Target, a PBECR2 nuclease fold domain-containing protein from Pseudomonas: MSTATPALSTAAPAPRISEEKGQPTWVDAGLQDLRTLEREYRSPAIDEIPHAASHEEAIEAVASYLGFKDASEISLSVDTPLGMVLIRRDSIYHIVEKRQDARERYVGLAMNTLTNPYEVWKVAFTNNTHRLAYIGVYESKRQMLVSVTMENGRMLWNFMHCDAKALNRHRHGELLYRRHPEALVPGKEKAA

Starting design, a 63-residue minibinder: QTRLEYLTDRANFVLFEYTEAGGSLDVSKWEDEDFQKLGLKFVEDMDAGYTFEEFYKYIDSLN

The two are predicted to dock like this:
């Protein structure tokens, strides 16, 4: 008997996984549009780190910034509003794999968004999974999305800068955390 | 932010979203101009009311 691998199949684009339609949004929850969020609710801007010249340099720059002491350190414990999570050293490669966007530059925004997010949303996906969207809003033109998936008890993360309009799109599903629970009172009747 | 930088940011964002949705596109041979064109197409299509899923089909066609 052979277990011919489906991996030989480069079948049509990888299984479509998308956000479930119709999940309650920030509008439904009576929250403020991030494009007009007052400065007092934004985190201070965080400097970029330098653009790395290679995959190896990008991995090391991110690892160093996060606090990995050397290559033998497999994971770091990070405290988030939803509890302690482990950042694995081997999760860095897929973040910096595509050199054209040089995402290592934004690791400061990503780390701060993970530890001190403006909001965290649990977003349902079509393959019966969910992801956590950590929303980072800053006194800068670039905002931060940190996407967290728990897989087999391990944290898999990714991040990307975006503008406030794009970041609003990720504010749907179940609202798990708000940094400023009183922020809605002046302008809206519905709180999350 | 310059217009070309803005368009590149938009392209990088949508490519990130596409990859997170399970898409795959080889951009290893792309020049800056290619990213700017993608960003412009993305901005125009979103303004025209297309969904991200509809735009992903356009990206699929680039393979």
């Amino acid at each position: 008997m052979s277990t011919a691998t489906p991996a030989l199949s480069t079948a049509a684009p990888a299984p479509r996984i998308s956000e479930e339609k119709g999940q309650p949004t920030w509008v439904d929850a009576g929250l403020q549009d991030l494009r007009t969020l007052e400065r007092e609710y934004r985190s201070p801007a965080i400097d970029e780190i330098p653009h790395a010249a290679s995959h190896e340099e990008a991995i090391e720059a991110v690892a160093s910034y996060l606090g990995f002491k050397d290559a033998s350190e497999i994971s770091l414990s990070v405290d988030t509003p939803l509890g302690m999570v482990l950042i694995r050293r081997d999760s860095i490669y897929h973040i910096v794999e595509k050199r054209q966007d040089a995402r290592e530059r934004y690791v400061g925004l990503a780390m701060n968004t993970l530890t001190n997010p403006y909001e965290v949303w649990k977003v349902a996906f079509t393959n019966n999974t969910h992801r956590l969207a950590y929303i980072g809003v800053y006194e800068s033109k670039r905002q931060m999305l940190v996407s967290v998936t728990m897989e087999n008890g391990r944290m898999l993360w990714n991040f990307m800068h975006c503008d406030a309009k794009a970041l609003n799109r990720h504010r749907h599903g179940e609202l798990l955390y708000r940094r400023h629970p009183e922020a809605l009172v002046p302008g809206k009747e519905k709180a999350a | 932010q310059t217009r070309l930088e803005y368009l590149t940011d938009r392209a990088n964002f949508v490519l990130f979203e596409y990859t997170e949705a399970g898409g795959s596109l080889d951009v290893s041979k792309w020049e800056d101009e290619d990213f700017q064109k993608l960003g412009l197409k993305f901005v125009e299509d979103m303004d025209a009311g297309y969904t991200f899923e509809e735009f992903y089909k356009y990206i699929d066609s680039l393979n």

The site centres on the target's strand from Asn158 to Cys162, with many basic residues nearby, including Lys98, Arg131, Arg142 and Arg169. The binder lays its first helix against this surface, while its other two helices reach the edges. All structures and outcomes here are computed predictions, and none is a laboratory measurement.

## Mutant 1: E20Q

The binder's Glu20, in the first helix, forms a salt bridge and a backbone hydrogen bond with the target's Arg131, and hydrogen bonds to Asn158. The substitution to glutamine comes out far behind the starting design in the prediction. No reliable complex emerges, perhaps because the salt bridge is lost with nothing to compensate.

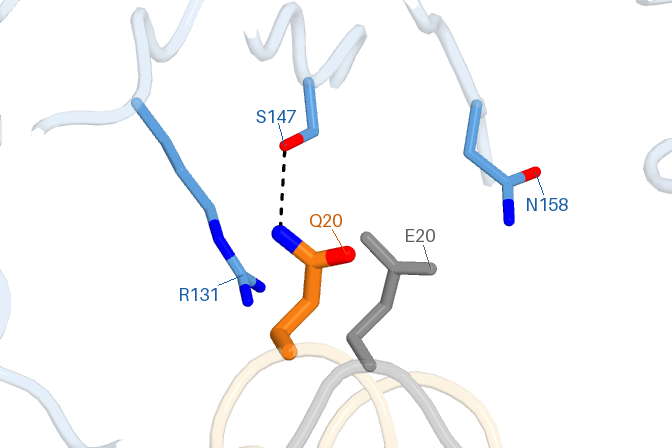
E20Q near Arg131, Ser147 and Asn158, with the old side chain in gray, the new one in orange and target residues in blue. Here and below, any dashes link polar atoms that lie close in one sampled model; only those that persist from model to model count as bonds in the text.

## Mutant 2: T19R

Next door, the binder's Thr19 hydrogen bonds to the target's Lys98. Arginine here is predicted to be strongly deleterious. The binder's placement becomes uncertain, plausibly because a long, positive side chain suits a neighbouring lysine poorly.

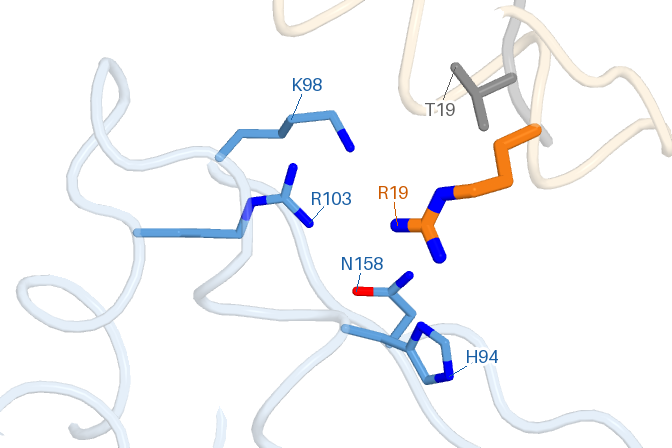
T19R with the target's His94, Lys98, Arg103 and Asn158.

## Mutant 3: F13L and F16L

Both rings project from the binder's first helix, Phe13 against the target's Cys162 and Ala166, and Phe16 against Asn158, Phe159 and Met160. The double leucine mutant falls far behind in the prediction, with no dependable binding mode. Leucine may fill the space less well, though the two effects cannot be separated.

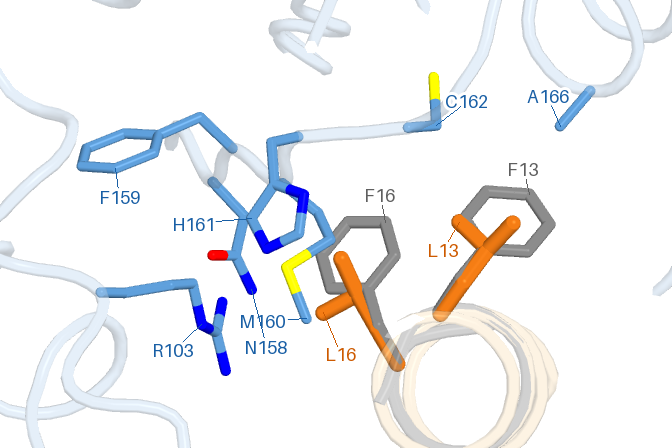
F13L and F16L laid onto the earlier pose, beside target residues Asn158 to Cys162 and Ala166.

## Mutant 4: F13D and E53I

This pairs a change at the binder's Phe13, which rests on the target's Cys162 and Ala166, with one at Glu53, a third-helix residue grazing the target's Ser18 and Lys21. The combination is predicted to be highly deleterious, and docking is unresolved. Putting a charge on a nonpolar patch is probably costly, but either substitution could be responsible.

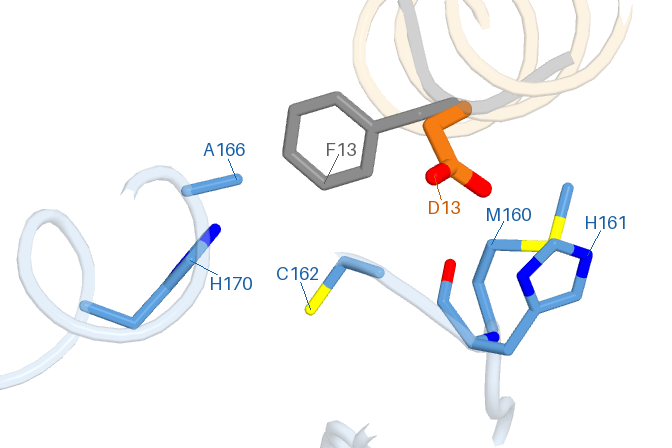
F13D laid onto the earlier pose, near the target's Met160, Cys162, Ala166 and His170.

## Mutant 5: F16I

Here only the binder's Phe16 changes, the ring lying along the target's Asn158 to Met160. Isoleucine comes out far behind in the prediction and yields no trustworthy complex. Hydrophobicity alone seems insufficient, so the ring's size and flat shape probably matter.

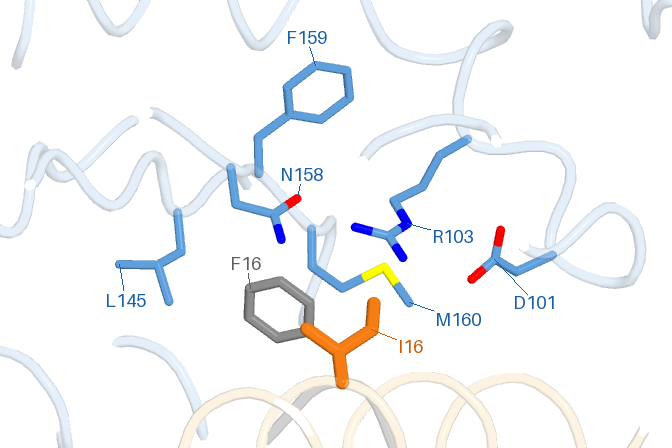
F16I laid onto the earlier pose, with the target's Arg103, Leu145 and Asn158 to Met160.

## Mutant 6: E20S

Serine replaces the binder's Glu20, partner of the target's Arg131 and Asn158. The predicted effect is strongly deleterious. The binder finds no clear position, and serine is likely too short for the polar contacts that a longer side chain can make.

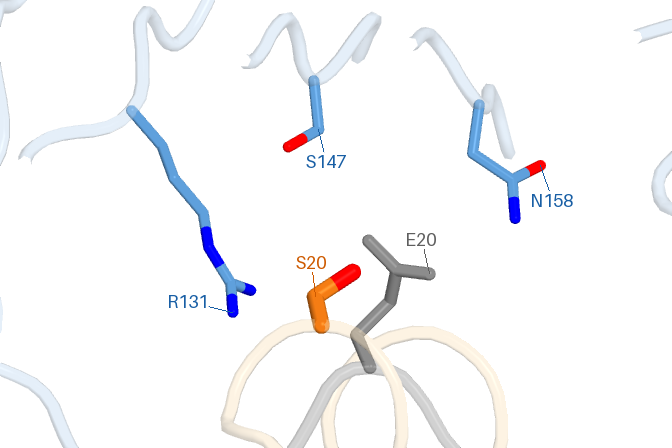
E20S beside the target's Arg131, Ser147 and Asn158.

## Mutant 7: E5D

The binder's Glu5, early in the first helix, only brushes the target's Lys141. Shortening it to aspartate puts the mutant far behind in the prediction, without a credible docked structure. So light a contact does not explain this, although aspartate is generally a poorer helix former.

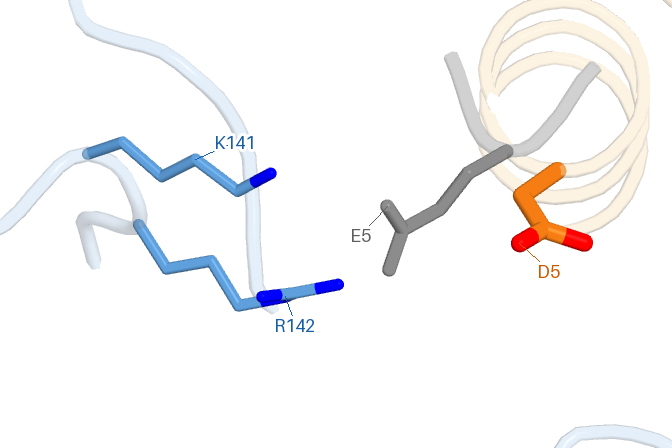
E5D near the target's Lys141 and Arg142.

## Mutant 8: E53Q

The binder's Glu53 sits at the rim, just within reach of the target's Ser18 and Lys21. Glutamine is predicted to be very deleterious, leaving the complex poorly defined. Lost attraction to the lysine may contribute, but the contacts hardly account for the size of the drop.

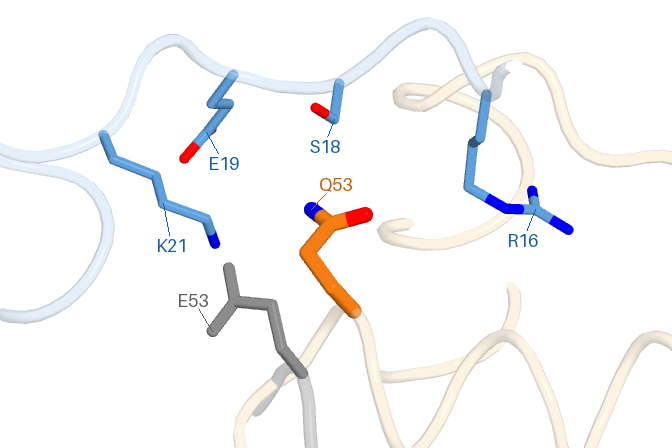
E53Q with the target's Arg16, Ser18, Glu19 and Lys21.

## Mutant 9: R10E

In the first helix, the binder's Arg10 forms a salt bridge with the target's Asp163. Reversing the charge comes out behind in the prediction. Glu10 now sits close to Asp163, so repulsion probably replaces attraction.

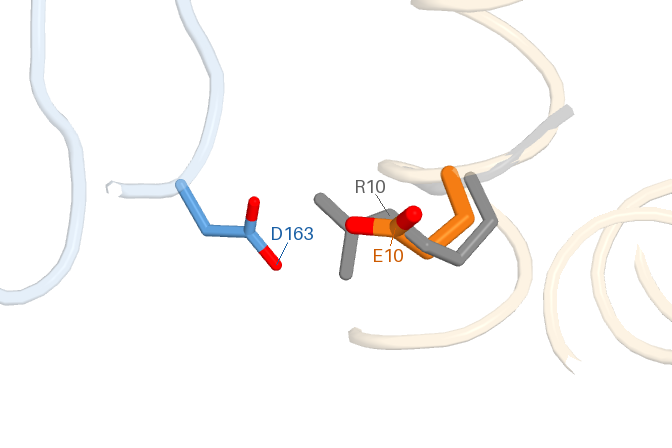
R10E beside the target's Asp163.

## Mutant 10: E20Q and A21H

The binder's Glu20 engages the target's Arg131 and Asn158, while Ala21 makes a backbone hydrogen bond with the target's Ile17. The pair comes out ahead in the prediction, and this becomes the best design so far.

Gln20 keeps the backbone bond to Arg131 and hydrogen bonds to the target's Ser147. His21 keeps the bond to Ile17, lies against the target's loop from Ile17 to Glu19, and hydrogen bonds to Glu19. One possible cost is that the binder's Glu17 now approaches that same acidic residue. Since E20Q alone fares badly, histidine makes the difference on a Gln20 background, probably by anchoring the helix end.

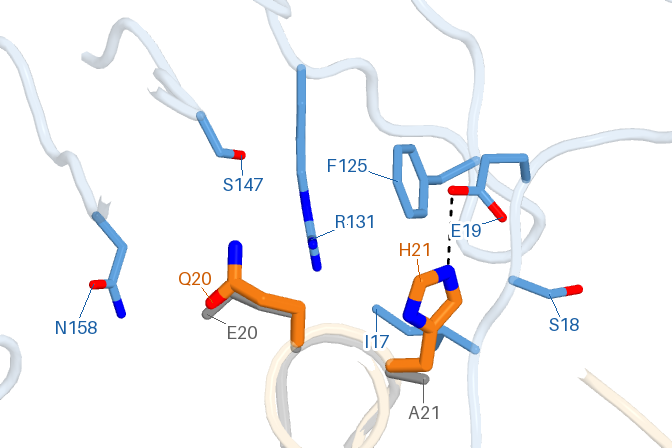
E20Q and A21H with the target's Ile17, Ser18, Glu19, Arg131 and Ser147.

## Mutant 11: F16W and F52Q

The binder's Phe16 now touches the target's Arg103 as well as Asn158 to Met160, and Phe52, in the third helix, leans on the target's Arg169. Changing both is predicted to be strongly deleterious, with no convincing complex. Tryptophan may be too bulky or glutamine too polar, and this mutant cannot tell which.

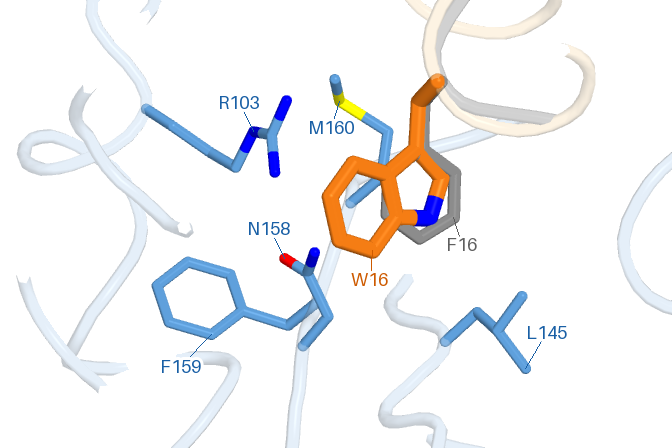
F16W laid onto the earlier pose, near the target's Arg103, Leu145 and Asn158 to Met160.

## Mutant 12: E54D

The binder's Glu54, in the third helix, has no lasting contact with the target. Aspartate is predicted to be beneficial and is carried forward. Asp54 makes no stable contact either, and the binder's His21 stops resting against the target's Ile17, so the contacts leave the gain unexplained.

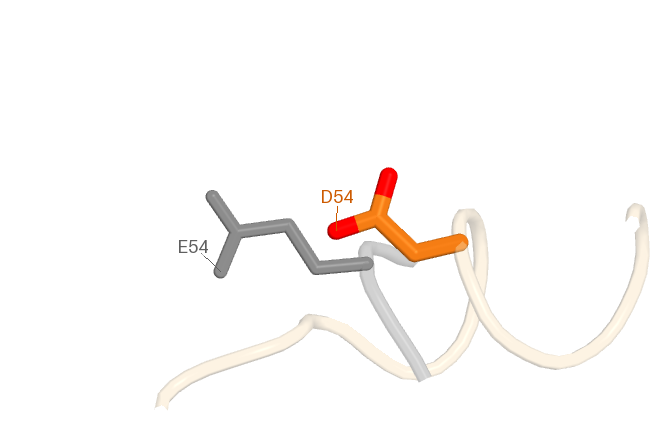
E54D, with no target residue close enough to draw.

## Mutant 13: Q20E and H21A

These substitutions restore the binder's original residues, removing Gln20, which bonds to the target's Arg131 and Ser147, and His21, which touches Ser18 and Glu19. The mutant lands far behind the best design so far in the prediction. Glu20 regains its salt bridge to Arg131, but Ala21 only skims the target's Arg16 and Ile17. The bridge apparently cannot make up for what the pair provides.

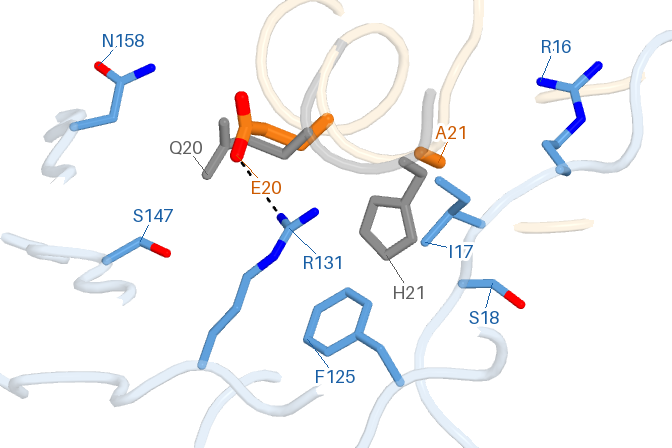
Q20E and H21A with the target's Arg16, Ile17, Ser18, Arg131 and Ser147.

## Mutant 14: F52W

Tryptophan replaces the binder's Phe52, which lies against the target's Arg169. The change is predicted to be neutral and is not kept. Trp52 rests on the same arginine, and the binder's Phe13 picks up the target's Met160. Extra ring area seems to offer little here.

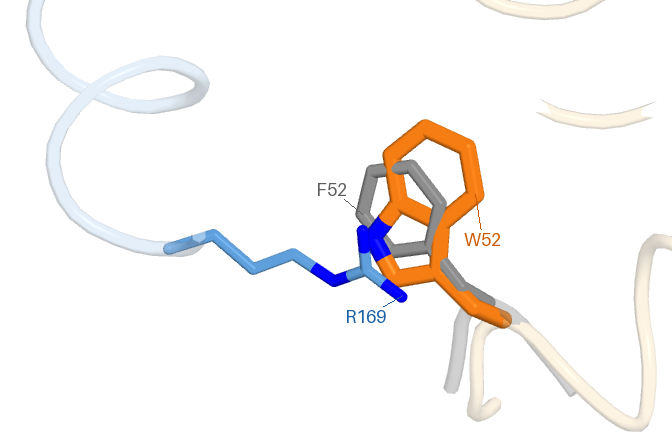
F52W beside the target's Arg169.

## Mutant 15: E17L

The binder's Glu17, in the first helix, hydrogen bonds to the target's His170. With leucine, the mutant comes out far behind in the prediction and has no well-defined placement. Leucine cannot make that bond, which suggests the position needs a polar partner for the histidine.

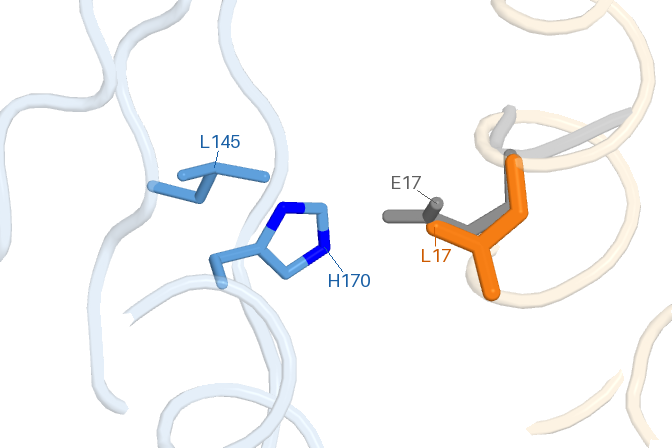
E17L laid onto the earlier pose, with the target's Leu145 and His170.

## Mutant 16: R10Q

Glutamine replaces the binder's Arg10, the salt-bridge partner of the target's Asp163. This comes out ahead in the prediction and joins the best design so far. Gln10 hydrogen bonds to Asp163, while the binder's Gln1 loses touch with the target's Lys141. A neutral amide may serve the aspartate without the repulsion of glutamate and without bringing positive charge to a basic surface.

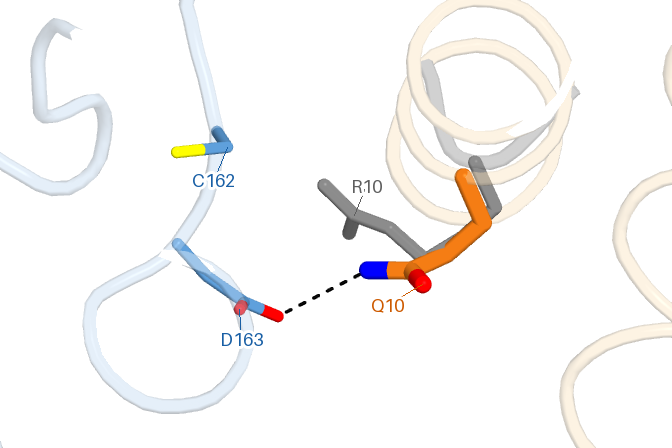
R10Q near the target's Cys162 and Asp163.

## Mutant 17: F52L

The binder's Phe52, still resting on the target's Arg169, becomes leucine. The substitution is predicted to be beneficial and is kept. Leu52 holds the arginine contact. The binder's Phe13 gains the target's Leu145 and Met160, its Gln1 returns to Lys141, and its Glu17 no longer crowds the target's Glu19. The smaller side chain may let the first helix settle more closely.

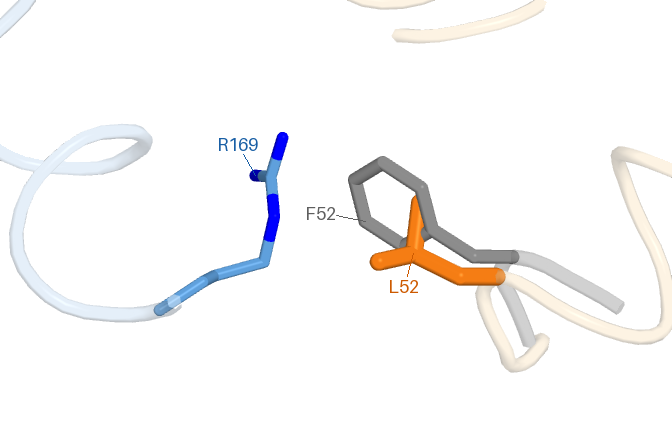
F52L beside the target's Arg169.

The best design overall carries R10Q, E20Q, A21H, F52L and E54D, and comes out far ahead of the start in the prediction, with a confidently modelled interface: QTRLEYLTDQANFVLFEYTQHGGSLDVSKWEDEDFQKLGLKFVEDMDAGYTLEDFYKYIDSLN

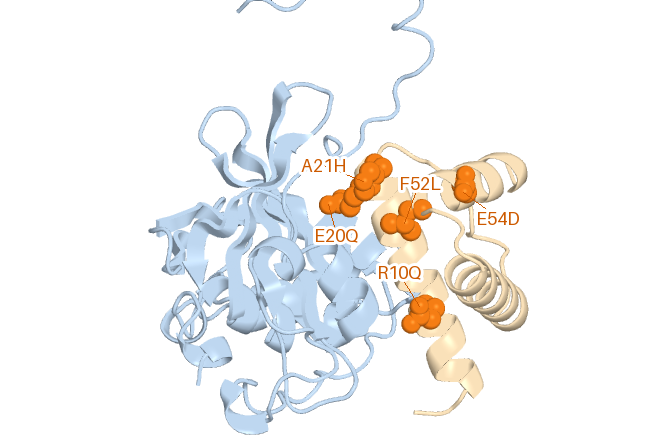
The final complex, with the target in pale blue, the binder in pale orange and the side chains that differ from the start as orange spheres.

For this target, the predictions favor an interface built around the binder's first helix. Phe16 covers the target's Asn158 to Met160, and Phe13 sits among Leu145, Met160, Cys162, Ala166 and His170, although position 13 is never varied alone. Around these rings they favor polar side chains: Gln10 for the target's Asp163, Glu17 for His170 and Arg169, and Gln20 with His21 for Arg131, Ser147 and the loop from Ile17 to Glu19.

At the rim, leucine at binder position 52 is preferred to either aromatic residue tried. Acids suit the basic surroundings, with the binder's Glu5 and Asp9 modelled in salt bridges to the target's Arg142, Asp47 to Lys165, Glu53 to Lys21 and Asp60 to Arg16. Asp54 is favored without an evident reason.

On the binder, the predictions argue against replacing the central rings, placing an acid at 10, leucine at 17 or arginine at 19, shortening Glu5, neutralizing Glu53, or removing the charge at 20 without His21 alongside.